Designing a minibinder against a BPS1-like plant protein

The target is protein BPS1, chloroplastic-like, from the mallow family, Malvaceae; the sequence used here may be one domain of it. The site is a long surface formed mostly by helices, with contributions from a loop and the end of the chain.

Target sequence: MSRPQEPHRPFFHFGNLFRNISPKGSQLSPRLLSLLNAFEATLSERLQKLVPKDKDDILSLSWMKLAMESVSEIHCDIKNLITELELPVTDWDEKWIDLYLDISVKLLDISIAFTSELARLSQGHLLLQCVLHKLESNSPDQFMRSCSLLDSWRQHIGSKNPRVETCLPILDNLVESLNLPKVKNSAKGKVLMRAMLGAKVATAYICSVFAAAFSGSGKNLLDLTVPDTLPWAQVFSHVQTTVNAEIRNIFSCGKYTVLRELDSVDGSVKKLYPLLQDGLGPIEGESFKNSVSDSVEPL

Starting binder, 80 residues: MRLEDIFIEIFLLRLLVYDVVIRLARRLGGVDIREIRRIVEDAFDDSRDPDSAEDILADIIRELLRRSRSRRRRRRRRRR

Co-folded model of the target and the binder:
Amino acid sequence: MSRPQEPHRPFFHFGNLFRNISPKGSQLSPRLLSLLNAFEATLSERLQKLVPKDKDDILSLSWMKLAMESVSEIHCDIKNLITELELPVTDWDEKWIDLYLDISVKLLDISIAFTSELARLSQGHLLLQCVLHKLESNSPDQFMRSCSLLDSWRQHIGSKNPRVETCLPILDNLVESLNLPKVKNSAKGKVLMRAMLGAKVATAYICSVFAAAFSGSGKNLLDLTVPDTLPWAQVFSHVQTTVNAEIRNIFSCGKYTVLRELDSVDGSVKKLYPLLQDGLGPIEGESFKNSVSDSVEPL
Amino acid sequence: MRLEDIFIEIFLLRLLVYDVVIRLARRLGGVDIREIRRIVEDAFDDSRDPDSAEDILADIIRELLRRSRSRRRRRRRRRR
């Protein structure tokens, strides 16, 4: 019986930076306003691409790839903005460097956990490829060996990855760091800090989705509230609401994985296993071998 | 789409983070960029454990954070 999944609801600390940066305000030169508007418009476009096409798109491998690509693109946009702002040395006391380096460390630590889980899933994929190869022989001896490999696969997929478990506190720390320090009397610093907020929110959310998918738990899934005065706020809220609703639905059904392609393989394996145990003809096994192969291929 | 495509995206993200960190280290000064780059490239060129390479990079970033904070403390003392 699955337990209800509760979202995280961190408080955003809305510092003076948000209230002092406005597209209509005279606080920014036309150049700085143009840079800020371009960054936030691009961020909105990147988030729009993450709006799922349908329920089946959510947590497909295709959507997961697009989400991680979006994180990279957003951080590239921050890099370009840092360059375009030409911040003087005196602005180094605005703490934006410490903020970016802190996010970078956390992101790298989290990515180690994600890479470890992907490697673990790839090992499971190799086990399934071995099963498919053995099933091609249509030998009763190879059918029995395939059952052993499927047992290994079930145990492998059902185990928890300690690396994923250790990254969850790091994700919590990333969320806690969403509170921006105050920026004194630097228009360029204010622009960068507002852009950094957008990058951090998107990064933290996407990482929480990956963490939920890999941990099999919605416990750390973020449910962030951002000021509606930000041009990207509505599309972000739409992505978050849509994706979170489906993840909670999946976990309420008691599934151990939210990856669409892996769930499909699990279903095919459950149908194939008793046929192999019973030794019921290669003809019946051939039909289900093709079904398993079709399910494994997208992996 | 395959699991490998997600591996590739995470790898590209790591390379982007490396580039930004190196650029920031140059602006902080007093950091041997060639040594940092060589360490990172060695960690990715060999048959080294990829997790070890990422731990090394995280340690480099933590050291850059420490040096940045130390420089701000020294600048504040000189202004008093």

The binder lays its first helix along the site, with its third helix alongside. All structures here are computed rather than measured, so read every effect on binding as a prediction. Each variant is made from, and compared with, the working design, which begins as the starting binder and is replaced whenever a variant improves on it.

Q: What does Glu9Arg, a charge reversal in the binder's first helix, do?

A: Predicted binding is about the same, and the mutation is not kept. Glu9 forms a salt bridge with the target's Lys65 but sits near the like charge of Glu69. Arg9 reverses this, pairing with Glu69 while lying close to Lys65. Both rest against Met68. With opposite target charges side by side, either residue probably gains one attraction at the price of one repulsion.

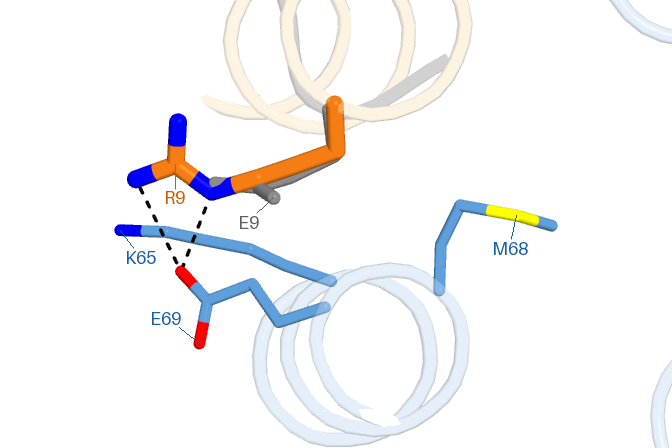
Glu9Arg beside the target's Lys65, Met68 and Glu69, with the old side chain in gray, the new one in orange and target residues in blue. Dashes in these pictures mark polar contacts in a single prediction; only those that persist from model to model count as bonds in the text.

Q: How does Arg27Leu, at the far end of that helix, fare?

A: It is expected neither to help nor to hurt, so Arg27 stays. The arginine hydrogen-bonds to the backbone of the target's Leu87 and leans on Trp92. Leucine cannot make that bond but still touches Trp92. The bond seems to add little, perhaps because water competes for it at this edge of the site.

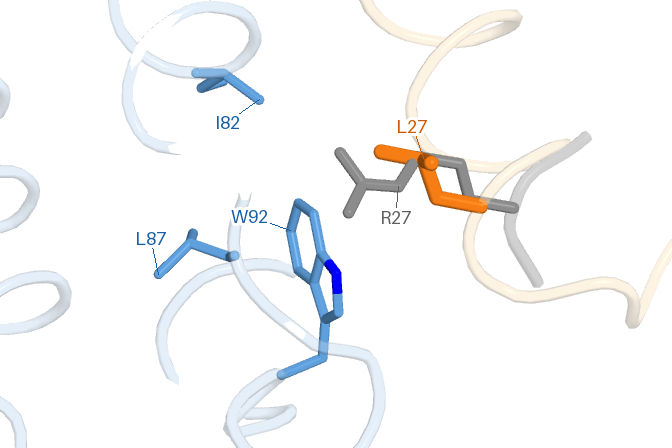
Arg27Leu with the target's Ile82, Leu87 and Trp92.

Q: What follows from Met1Gly, which removes the binder's first side chain?

A: The variant is a better predicted binder and becomes the working design. Met1 lay against the target's Leu61, Ser62 and Lys65, whereas Gly1 only grazes Pro298 and Leu299. The binder's Arg2 now reaches Leu61, forms a salt bridge with Glu261 and makes a backbone hydrogen bond with Leu299. A small, flexible first residue may let the tip of the binder settle against the end of the target chain.

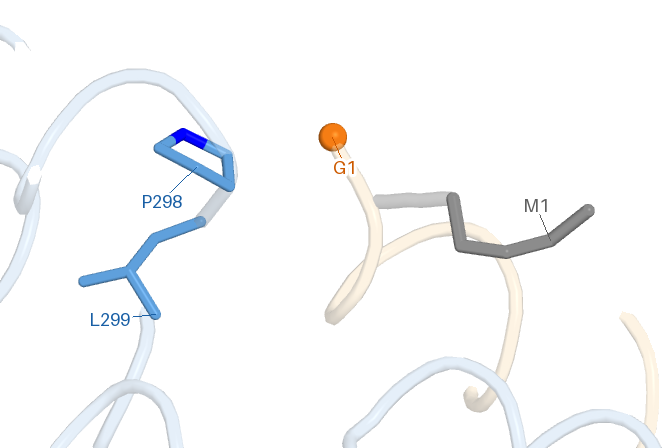
Met1Gly near the target's Pro298 and Leu299, with the old binder laid onto the new pose.

Q: What happens with Leu16Tyr in the first helix and Arg72Lys in the third?

A: Predicted binding is weaker, and both are dropped. Leu16 touches the target's Ser72, His75, Cys76 and Lys79. Tyr16 adds a hydrogen bond to the backbone of His75 but leaves Ser72, and the binder's Leu13 loses Leu107. Lys72 keeps the arginine's salt bridge with Asp98 and also touches Glu94. The bulky ring may fit poorly, but since the mutations came together, neither can be blamed alone.

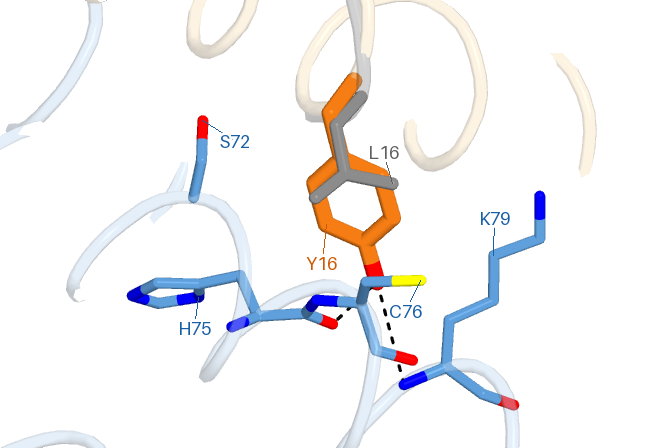
Leu16Tyr with the target's Ser72, His75, Cys76 and Lys79.

Q: What is the effect of Ser68Tyr in the third helix?

A: The variant is predicted to bind about as well, and the working design stands. Ser68 hydrogen-bonds to the target's Asp98. Tyrosine gives that up to lie against Ile97 and Leu101, while the binder's Leu65 loses contact with Asp98 and Asp102. The new nonpolar contact appears to do no more than offset the losses.

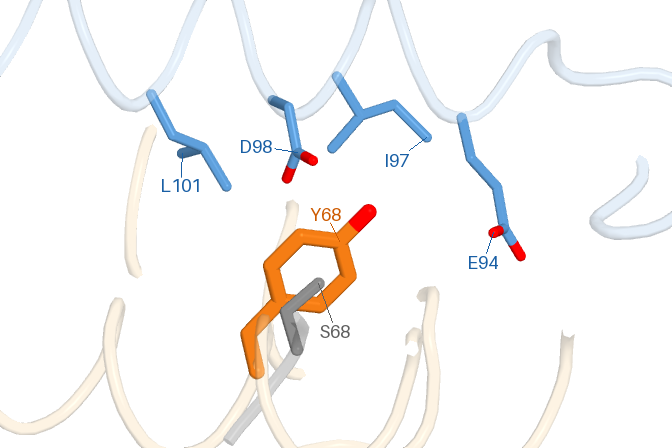
Ser68Tyr with the target's Glu94, Ile97, Asp98 and Leu101, the old binder laid onto the new pose.

Q: How does Leu16Glu, which puts an acid at this position, compare?

A: There is no real change in predicted binding, so Leu16 remains. Glutamate keeps contact with the target's His75, Cys76 and Lys79 and forms a salt bridge with the lysine, but no longer touches Ser72. The charge pair may just repay the lost contact and the cost of drawing a carboxylate out of water.

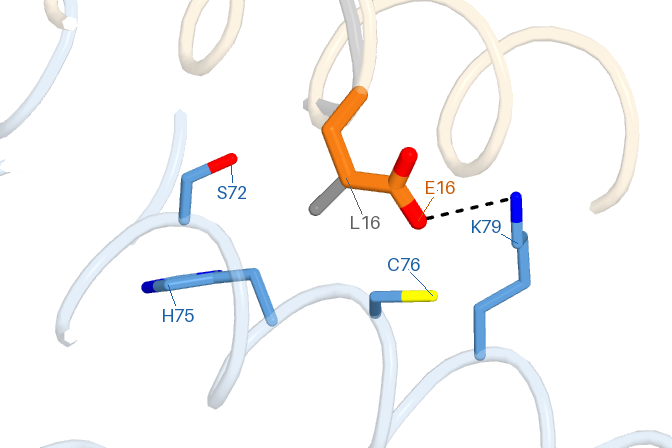
Leu16Glu with the target's Ser72, His75, Cys76 and Lys79.

Q: And Leu16Ile, which moves the branch point of the side chain?

A: This is predicted to bind better, and Ile16 joins the working design. Isoleucine retains the target's Ser72, His75 and Cys76 but lets go of Lys79. The binder's Asp19 now lies against that lysine, and the backbone of Leu13 hydrogen-bonds to Ser72. Branching nearer the backbone may let the helices fit more snugly. Unlike tyrosine and glutamate, isoleucine also preserves the Ser72 contact.

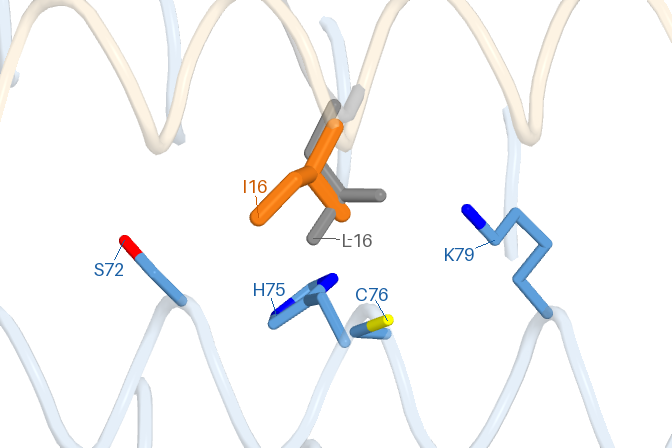
Leu16Ile with the target's Ser72, His75, Cys76 and Lys79.

Q: What comes of Arg2Asn, near the binder's tip?

A: Predicted binding holds steady, and Arg2 is retained. Asparagine loses the salt bridge with the target's Glu261, but still touches Leu61 and keeps the backbone hydrogen bond with Leu299. It also hydrogen-bonds to the backbone of Pro298, which arginine simply touched. The salt bridge therefore looks replaceable.

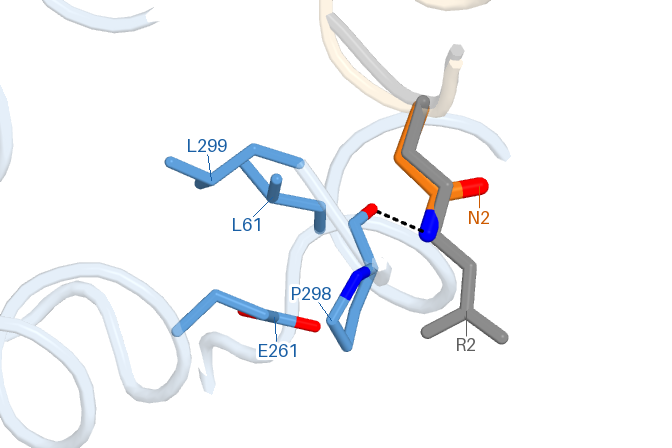
Arg2Asn with the target's Leu61, Glu261, Pro298 and Leu299.

Q: What does Leu13Phe do in the middle of the first helix?

A: It yields a poorer predicted binder and is set aside. Leu13 sits among the target's Val71, Ser72, His75 and Leu107. Phenylalanine reaches Met68 but loses Ser72, including the backbone hydrogen bond. Elsewhere, the binder's Ile6 leaves Phe210 and Asp51 loses its salt bridge with Arg163. In this design, fitting the ring may shift the binder at a cost to other contacts.

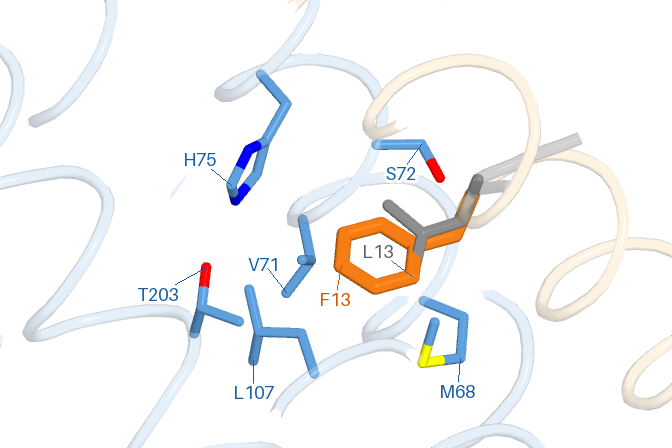
Leu13Phe with the target's Met68, Val71, Ser72, His75 and Leu107.

Q: How does the design respond to Val17Ala, one helical turn further on?

A: Predicted binding is much weaker, so Val17 stays. Valine rests against the target's Ser104 and Leu108, while alanine hardly reaches Leu108. Removing the two methyl groups probably leaves a gap at the center of the interface, where close nonpolar packing is hard to replace.

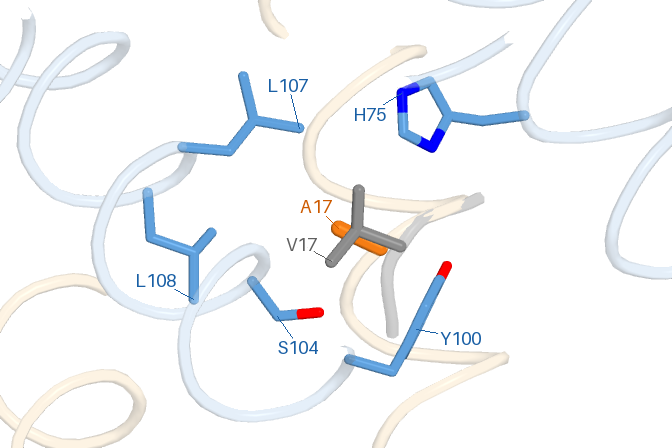
Val17Ala with the target's His75, Tyr100, Ser104, Leu107 and Leu108.

Q: What about Leu3Phe, near the start of the first helix?

A: Predicted binding is stronger, and Phe3 is carried forward. Leu3 touches the target's Leu61 and Leu121. Phenylalanine keeps these and extends to Leu118, Leu262 and Leu299. This leucine-lined pocket apparently has room that the larger, equally nonpolar ring fills more completely. The gain comes even though the binder's Arg2 loses its salt bridge in this model.

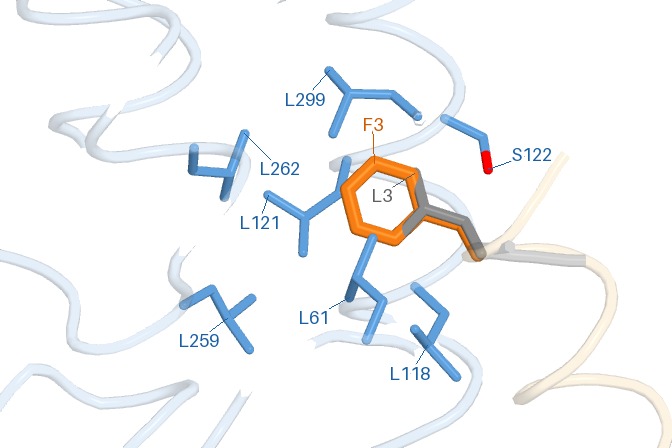
Leu3Phe with the target's Leu61, Leu118, Leu121, Leu262 and Leu299.

Q: What results when Leu13Phe is combined with Glu54Val in the third helix?

A: The pair is expected to help, and both enter the working design. Phe13 again reaches the target's Met68, this time keeping Ser72 as well as Val71, His75 and Leu107. Glu54 touched Ile112, and Val54 touches both Ile112 and Leu108, a nonpolar patch that plausibly suits valine better than an acid. Leu13Phe alone was expected to hurt, which makes it tempting to credit valine. However, Glu54Val is not tested alone, and Phe3 has arrived in the meantime, so the credit cannot be divided.

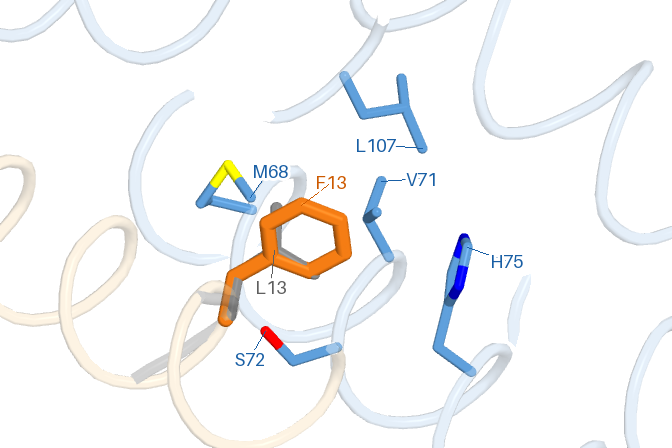
Leu13Phe with the target's Met68, Val71, Ser72, His75 and Leu107.

Q: How do Glu9Arg and Val20Thr, both in the first helix, perform together?

A: They leave predicted binding essentially unchanged, and neither is adopted. Arg9 again pairs with the target's Glu69 while sitting near the like charge of Lys65. Threonine is close to valine in shape and keeps its contacts with Lys79 and Tyr100. Both mutations seem tolerated, though small opposing effects could be hidden.

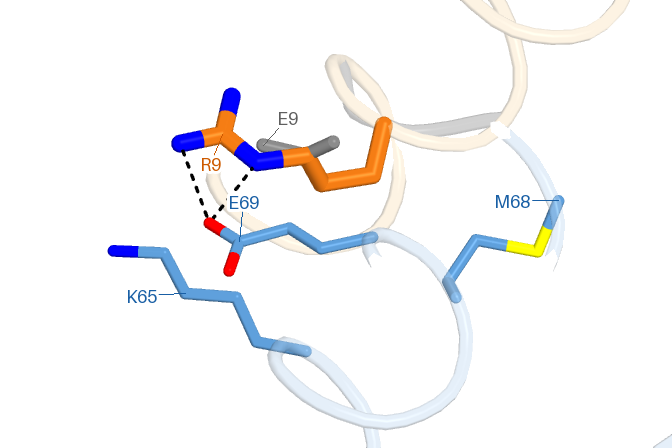
Glu9Arg with the target's Lys65, Met68 and Glu69.

Q: What happens when Arg14Leu in the first helix accompanies Ser68Tyr?

A: The variant is predicted to bind far worse and is discarded. Arg14 lies against the target's Leu108 and Ser111 and hydrogen-bonds to Thr115 and to both the side chain and backbone of Ser111. Leucine makes none of those bonds and only touches Ser111. Tyr68 trades the Asp98 hydrogen bond for contact with Trp92, Ile97 and Leu101. The binder's Val17, Val21 and Leu24 also lose contacts. Ser68Tyr alone was neutral in an earlier design, so losing Arg14 is the likelier cause, although a joint effect remains possible.

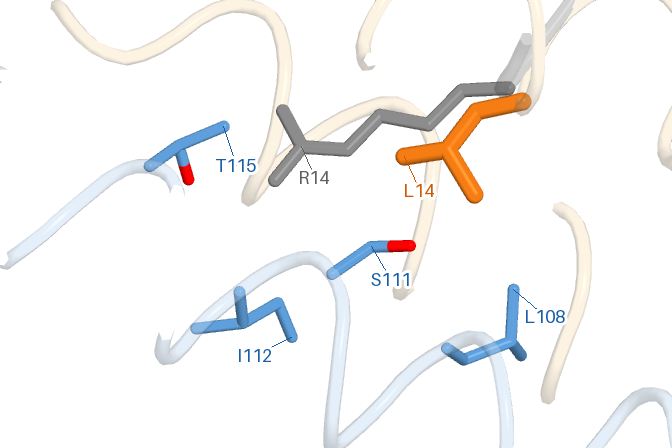
Arg14Leu with the target's Leu108, Ser111, Ile112 and Thr115.

Q: What does Arg2Gly, which removes the side chain entirely, do?

A: It is an equally good predicted binder, and the working design is unchanged. Arginine, here paired again with the target's Glu261, also touches Leu61. Glycine loses both but makes backbone hydrogen bonds with Pro298 and Leu299, and the binder's Phe3 adds a backbone bond to Leu299. Together with Arg2Asn, this suggests that the backbone matters more here than the side chain.

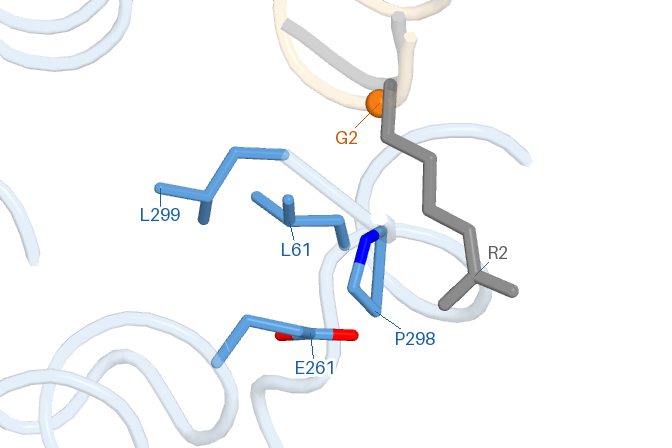
Arg2Gly with the target's Leu61, Glu261, Pro298 and Leu299.

The best design overall carries Met1Gly, Leu3Phe, Leu13Phe, Leu16Ile and Glu54Val. It is a far better predicted binder than the start, and its interface is modeled with confidence.

Final binder: GRFEDIFIEIFLFRLIVYDVVIRLARRLGGVDIREIRRIVEDAFDDSRDPDSAVDILADIIRELLRRSRSRRRRRRRRRR

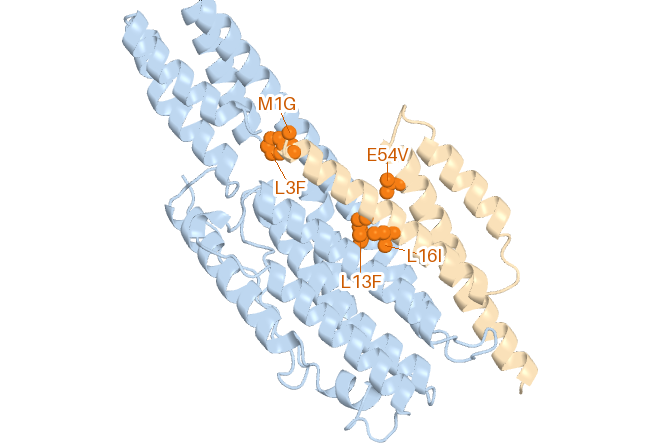
The whole final complex, with the target in pale blue, the binder in pale orange and side chains that differ from the start as orange spheres.

For this target, the predictions favor a first helix with a closely fitted nonpolar face: phenylalanine at binder position 3 in the leucine pocket, isoleucine at 16 against the target's Ser72, His75 and Cys76, and valine at 17 against Leu108. They favor glycine over methionine at position 1, and keeping Arg14, probably for its hydrogen bonds to the target's Ser111 and Thr115. Phe13 is favored only in the design that also has Phe3 and Val54, the latter facing the target's Leu108 and Ile112.

Binder positions 2, 9, 27 and 68, and probably 20, tolerate the changes tried, and swapping salt bridges brings no predicted gain. The predictions argue against shrinking Val17, introducing Phe13 without its companions, or pairing Tyr16 with Lys72 or Leu14 with Tyr68.